# Side-chain changes in a nanobody modelled against an archaeal DUF1893 protein

Target, a DUF1893 domain-containing protein (possibly a single domain of it) from a Candidatus Bathyarchaeota archaeon: MPRSYTWLMKVLEDEELELVIAKDNNIIYRGRGEGIRPLIDAIDTIGLNDLRGAILADRVVGLAASYLVTYAGFSEVHGLIVSRSAASFLESRGITLYWMEMVDAILDRSRSSLCPFEKLALKARSPREFYLTLRKQSIR

Starting nanobody (VHH): QVQLQESGGGLVQAGGSLRLSCVASGRTDILDKMVWFRQAPGKERKFVAAIRDSSTRYAESVKGRFTISRDNAKNTVHLQMNSLKPEDTAVYYCHSREIYTYYSYWGKGTQVTVSS

In silico complex, binder last:
Amino acid sequence: MPRSYTWLMKVLEDEELELVIAKDNNIIYRGRGEGIRPLIDAIDTIGLNDLRGAILADRVVGLAASYLVTYAGFSEVHGLIVSRSAASFLESRGITLYWMEMVDAILDRSRSSLCPFEKLALKARSPREFYLTLRKQSIR
Amino acid sequence: QVQLQESGGGLVQAGGSLRLSCVASGRTDILDKMVWFRQAPGKERKFVAAIRDSSTRYAESVKGRFTISRDNAKNTVHLQMNSLKPEDTAVYYCHSREIYTYYSYWGKGTQVTVSS
Repeated sequence: MPRSYTWLMKVLEDEELELVIAKDNNIIYRGRGEGIRPLIDAIDTIGLNDLRGAILADRVVGLAASYLVTYAGFSEVHGLIVSRSAASFLESRGITLYWMEMVDAILDRSRSSLCPFEKLALKARSPREFYLTLRKQSIR
Repeated sequence: QVQLQESGGGLVQAGGSLRLSCVASGRTDILDKMVWFRQAPGKERKFVAAIRDSSTRYAESVKGRFTISRDNAKNTVHLQMNSLKPEDTAVYYCHSREIYTYYSYWGKGTQVTVSS
């Protein structure tokens, strides 16, 4: 079982963040909240030009997160919990992935079906389409 | 599901002590570590202390003054706050995340006010 071990994951854990983003060895964003919102907020706050080539450390990476990662142009992702579909997709897009634990799926609160964002990601035709769909649904 | 409820806040003079409690109820077996955050007016929530099993971590600003502990029999986590300073004034929140999902839980918070 591969294990992710980086300085960025240490910051994530020590500061109890949902995600942290670094570029050129500098932290450029610290994300809080829950769900997929912190990653959407990072994209909206920092912008694609500044995110391109950055490194993401994130607590939970499902297919939904992997689409946003790809859309934003991250070069590398470190996840505590990563789903198999996210890993497969990131590999197909040439994005470097390190993970602490791999799981079959990211489930909803009932644990009987997929998380709604994962379901939405399965319907999307591209990372850009997925991001635009989320922006419409998450305006409030 | 899970509910977190804080208690023990109040008004105290600088140099004094308070003991906060966070009681977890519901499906607590799916939770990761228990964490205290605080939020001063107009500022973002900041990490204070965390406990997982017997392992503890503290923000630098509270090391030596605050102690986090767990009473597993009561599903309760405590924050003993000694040598309180006016800058410790904040709403204190108890927080935990599910291990394998995007979901997390916050208490409603308990106000701590330290007068000079």

The target site comprised an acidic stretch from E13 to E18, a loop from R32 to G35, residues around R59, V60, I81, E101 and V103, and a loop containing D108, R109 and R111. Both chains are numbered sequentially, without an antibody numbering scheme. All structures and binding effects described here were computed, and none was measured.

## V35G, R97P and S104G

The first candidate changed V to G at position 35 in CDR1, and R to P at 97 and S to G at 104 in CDR3. It was a poorer predicted binder than the starting design. Neither could be placed reliably on the target, so no contact explained the difference.

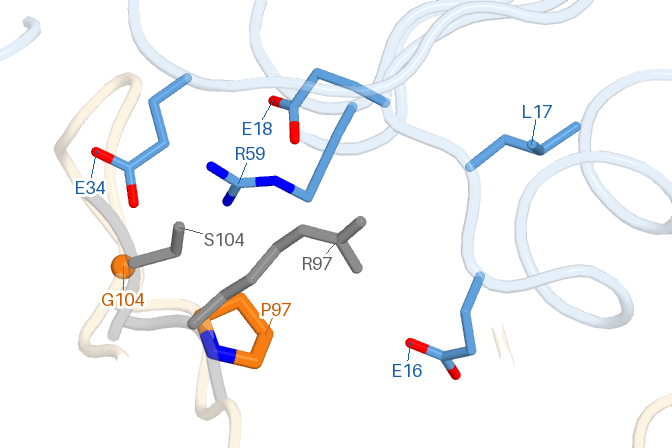
R97P and S104G are shown with target E16, E18, E34 and R59; in the close-ups, old side chains are gray, new ones orange and target residues blue. Throughout, dashed lines are the polar contacts of just the one model drawn; the description keeps to bonds found in a majority of the models.

## K33Y

Changing K to Y at position 33 of the starting design also gave a poorer predicted binder. An aromatic ring replaced a positive charge in CDR1, but the binding position remained too uncertain to suggest a cause.

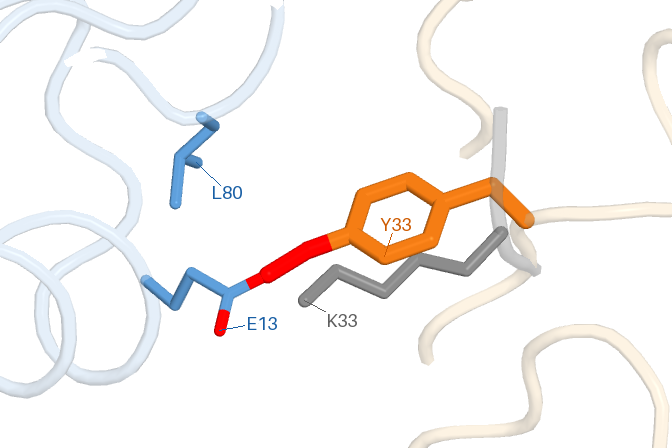
K33Y is shown with target E13 and L80, with the old binder laid onto the new pose.

## K33R, R57T and Y103F

With K to R at position 33, R to T at 57 in CDR2 and Y to F at 103 in CDR3, predicted binding again fell below that of the start. There was still no dependable complex to interpret.

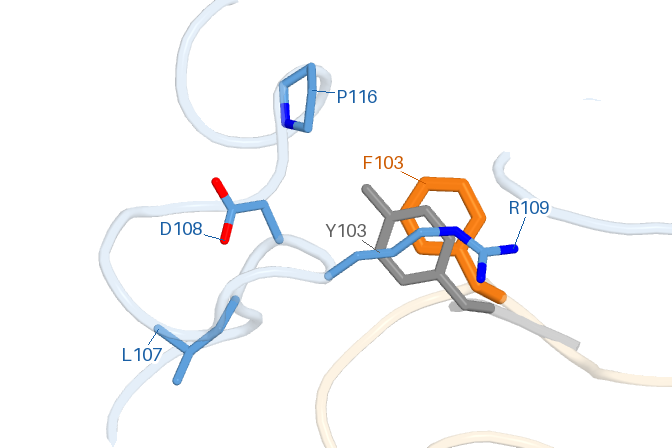
Y103F is shown with target L107, D108, R109 and P116.

## E98Q, Y102R and S104G

This candidate changed E to Q at position 98, Y to R at 102 and S to G at 104, all in CDR3. The modelled interface improved, and it became the best design so far.

A defined pose emerged. Binder Q98 hydrogen-bonded to the backbone of target R109 and lay against R111. Binder R102 rested on target G35 and V60, made a main-chain hydrogen bond with G35 and formed a salt bridge with E118. The backbone of binder G104 hydrogen-bonded to target E34 and R109. Removing an acid and adding a base may have suited this largely acidic site, although no change was tested alone.

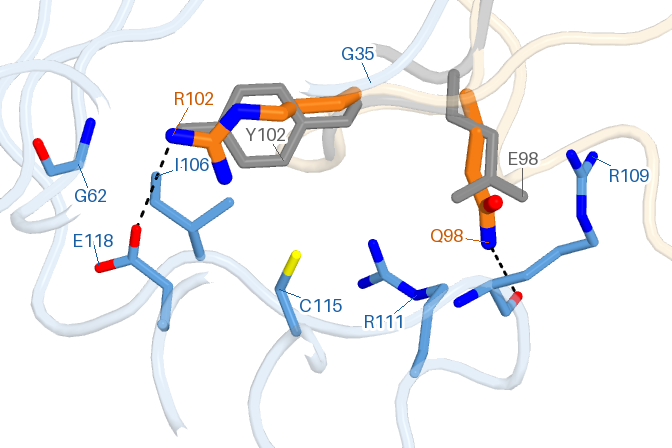
Y102R and E98Q are shown with target G35, R109, R111 and E118.

## G104L

Changing G to L at position 104 gave a much better predicted binder, and the change was carried forward.

Glycine had offered only backbone contacts. Leucine kept the hydrogen bond to target E34 and added packing against E18, G33 and E34, probably covering surface that glycine left open. Elsewhere, binder R97 gained a hydrogen bond to the target E16 backbone, Y103 settled against E34, and Y105 hydrogen-bonded to R109. Binder I30, Q98 and I99 lost interactions with target R111, which suggested that these were dispensable.

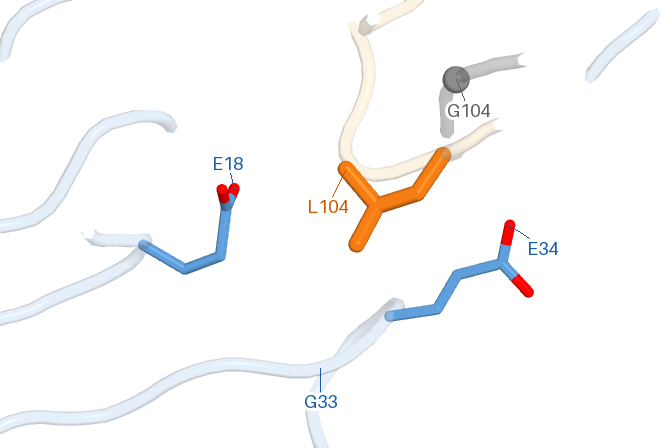
G104L is shown with target E18, G33 and E34.

## I99F, Y100R and Y103F

The changes I to F at position 99, Y to R at 100 and Y to F at 103 made the modelled interface deteriorate sharply, and were discarded.

Binder Y100 had lain across target I81, E101 and V103 and hydrogen-bonded to E101. Arginine formed a salt bridge with E101 but packed only against I81, so charge pairing may have been a poor substitute for the ring. Binder F103 kept target D108 and R109 but lost E34. Binder I99 had only grazed target R111, and F99 found no consistent partner.

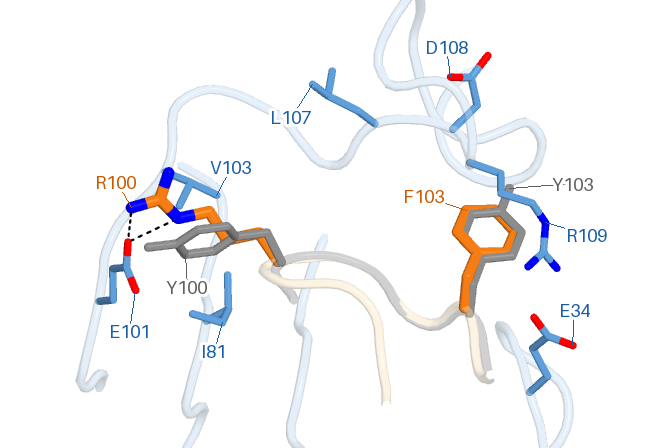
Y100R and Y103F are shown with target E34, I81, E101, V103, D108 and R109.

## R97G, Y100E and T101I

Changing R to G at position 97, Y to E at 100 and T to I at 101 produced a far poorer predicted binder that could not be positioned reliably.

Binder R97 had formed salt bridges with target E16 and E18, which glycine cannot do. Glutamate at 100 would have brought a negative charge toward target E101. Either could have mattered, whereas binder T101 had only brushed target V60, L107 and D108.

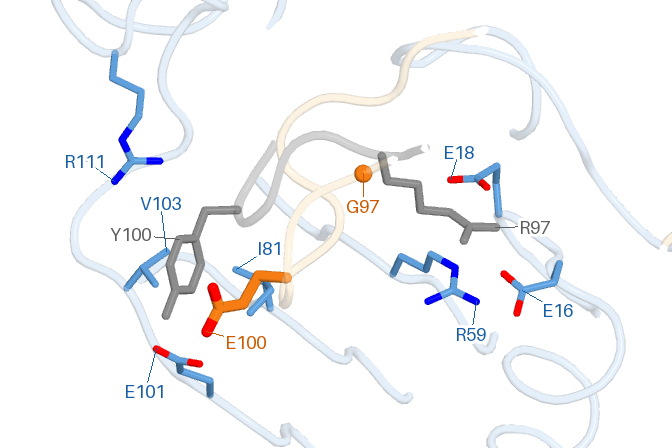
Y100E and R97G are shown with target E16, E18, I81, E101 and V103, with the variant laid onto the earlier design's pose.

## I99P, R102L and L104R

The next candidate changed I to P at position 99, R to L at 102 and L to R at 104. Its modelled interface improved greatly, making it the best design so far.

Binder R104 retained the packing on target E18 and E34 and the backbone hydrogen bond to E34. It lost G33 but added a salt bridge with E18, despite lying near the positive R59. Binder L102 preserved the main-chain bond with target G35 and the packing on G35 and V60. It gave up arginine's other hydrogen bonds and a salt bridge, by then with target D58, so a charge seemed unnecessary there. Binder P99 remained marginal to target R111, though it may have stiffened the loop.

The framework also gained contacts: binder E44 formed a salt bridge with target R32, the R45 backbone hydrogen-bonded to R32, and F47 packed against E15. Binder K33 lost its salt bridge with target E13 and its packing on E16, but moved clear of R59. The gain could not be assigned to any one change.

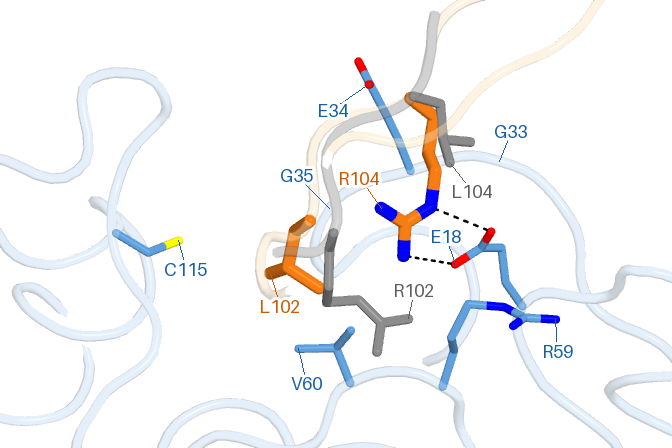
R102L and L104R are shown with target E18, E34, G35, R59 and V60.

## P99A, Y100R and Y105S

With P to A at position 99, Y to R at 100 and Y to S at 105, the candidate was a much poorer predicted binder than the best design so far.

Its placement became uncertain. Binder P99 and Y105 had made only faint contact with target R111 and R109, respectively. Loss of the Y100 ring was therefore a plausible cause, although altered loop shape could have contributed.

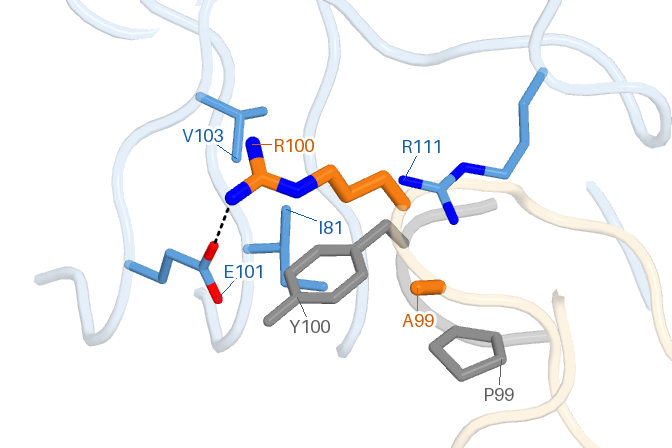
Y100R and P99A are shown with target I81, E101, V103 and R111.

## T101S, Y103F and R104T

The modelled interface deteriorated markedly on changing T to S at position 101, Y to F at 103 and R to T at 104.

Binder F103 packed on target D108 and R109 as tyrosine had, and position 101 stayed peripheral. The clearest loss was at 104, where threonine hydrogen-bonded to target E34 but lacked the E18 salt bridge and the packing on both glutamates. It was probably too short to span them. Binder K33 also returned close to the like-charged target R59.

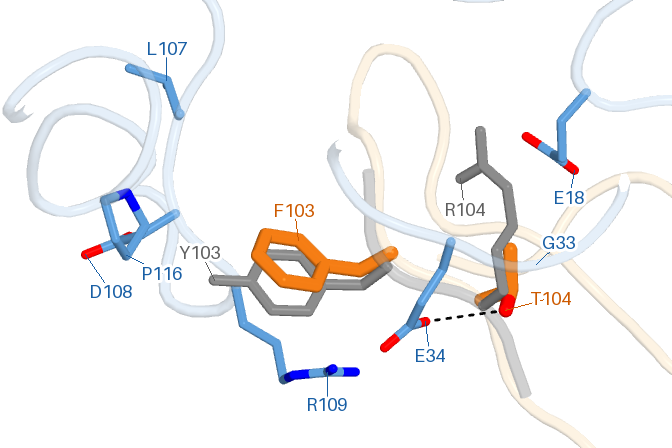
R104T and Y103F are shown with target E18, E34, D108 and R109.

## R97G, R104K and Y105W

Changing R to G at position 97, R to K at 104 and Y to W at 105 yielded a far poorer predicted binder.

Binder K104 kept the packing and the salt bridge with target E18, but lost the backbone bond to E34. Binder W105 packed more closely on target R109. Binder G97, however, had no lasting contact, forfeiting the salt bridges with target E16 and E18 and the hydrogen bond to the E16 backbone. This was probably the main cost, though it was not isolated. Binder K33 regained packing on target E16 but again approached R59.

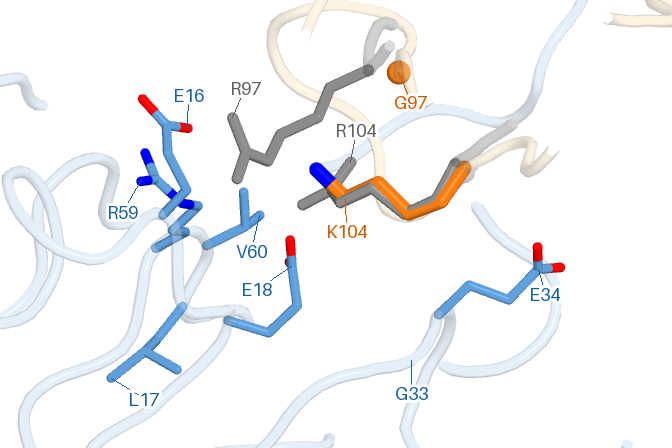
R104K and R97G are shown with target E16, E18, E34 and R59.

## Y100N

The single change of Y to N at position 100 caused a large deterioration in the modelled interface.

Asparagine only skimmed target I81, E101 and their surroundings, losing tyrosine's packing and its hydrogen bond to E101. New packing of binder K33 on target E16 did not compensate. This was the most direct evidence for Y100, whose ring appeared to cover the nonpolar I81 and V103 while presenting a hydroxyl to the neighbouring acid.

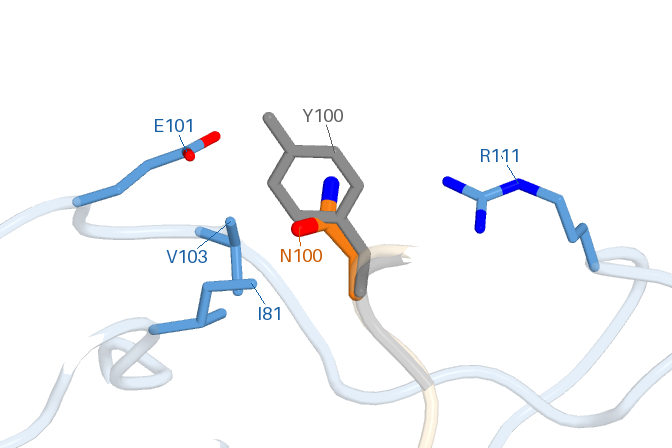
Y100N is shown with target I81, E101, V103 and R111.

## Y100K, Y103L and Y105Q

Changing Y to K at position 100, Y to L at 103 and Y to Q at 105 gave a much poorer predicted binder with no trustworthy pose. The Y100N result suggested that losing Y100 could have been enough. The candidate also lacked the ring at 103 that had rested on target D108 and R109.

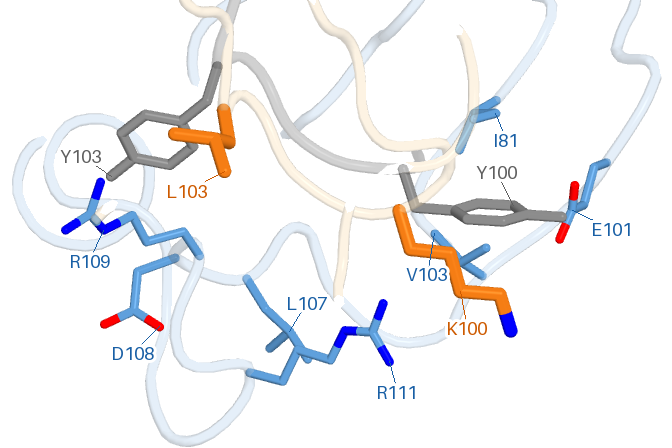
Y100K and Y103L are shown with target I81, E101, V103, D108 and R109.

## R57N, Y103P and R104S

With R to N at position 57, Y to P at 103 and R to S at 104, predicted binding was far poorer and the pose was unresolved.

Binder R57 had hydrogen-bonded to the backbone of target E13 and D14, packed on D14 and formed a salt bridge with E16. Shorter, neutral residues at 57 and 104 could not supply salt bridges to the acidic stretch, and proline at 103 may have distorted CDR3.

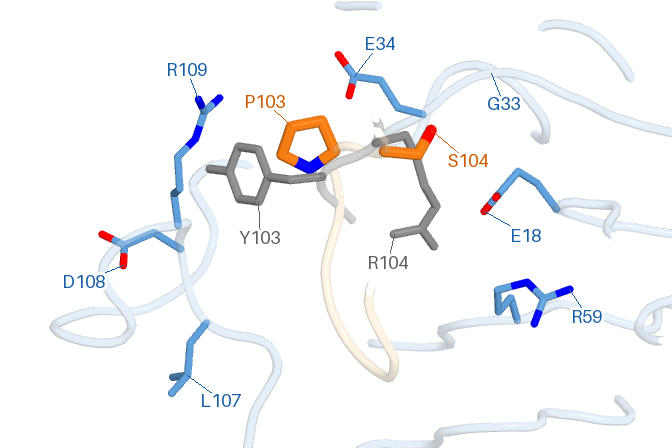
R104S and Y103P are shown with target E18, E34, D108 and R109, with the variant laid onto the earlier design's pose.

## V35N, R57N and Y103K

Changing V to N at position 35, R to N at 57 and Y to K at 103 gave a far poorer predicted binder, again without a settled placement.

Binder V35 had packed against target E16, so both it and R57 were withdrawn from the same glutamate. Lysine at 103 might have paired with target D108 but would also have faced R109. These effects could not be separated.

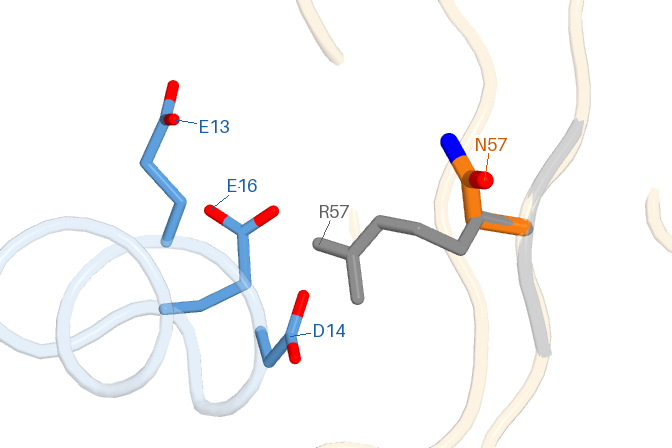
R57N is shown with target E13, D14 and E16, with the variant laid onto the earlier design's pose.

## The final design and what the target favors

The best design overall came from the I99P, R102L and L104R candidate and retained the earlier E98Q. It was a far better predicted binder than the start, with a confidently modelled interface.

Final nanobody: QVQLQESGGGLVQAGGSLRLSCVASGRTDILDKMVWFRQAPGKERKFVAAIRDSSTRYAESVKGRFTISRDNAKNTVHLQMNSLKPEDTAVYYCHSRQPYTLYRYWGKGTQVTVSS

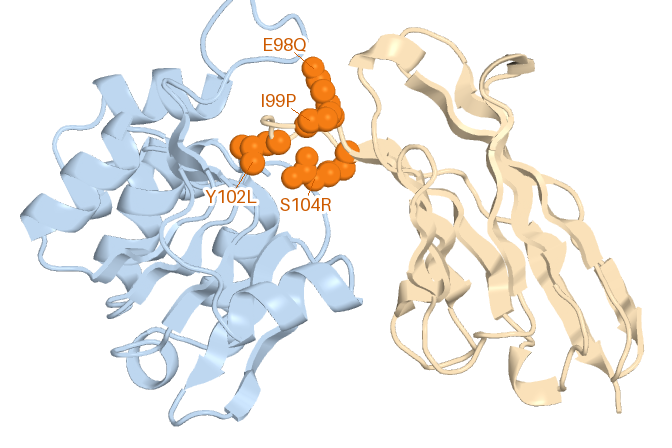
The final complex is shown with the target in pale blue, the binder in pale orange and side chains that differ from the start as orange spheres.

The predictions favored long, positive side chains facing the target's acids: binder K33, R57 and R97 at E16, and R97 and R104 at E18. Position 104 did best with a side chain that also packed on target E34 and kept the backbone bond to it. Binder V35, F37 and F47 packed around target E16, while E44 paired with R32.

The predictions also favored tyrosine at binder position 100 over target I81, E101 and V103, and leucine at 102 on G35 and V60. Neutral Q98 and aromatic Y103 appeared to suit the target loop at D108 and R109.

The change most clearly to avoid was replacing Y100, as every candidate that did so was a far poorer predicted binder. Removing R57 or R97, or shortening R104, was also disfavored, although that evidence came only from combined changes.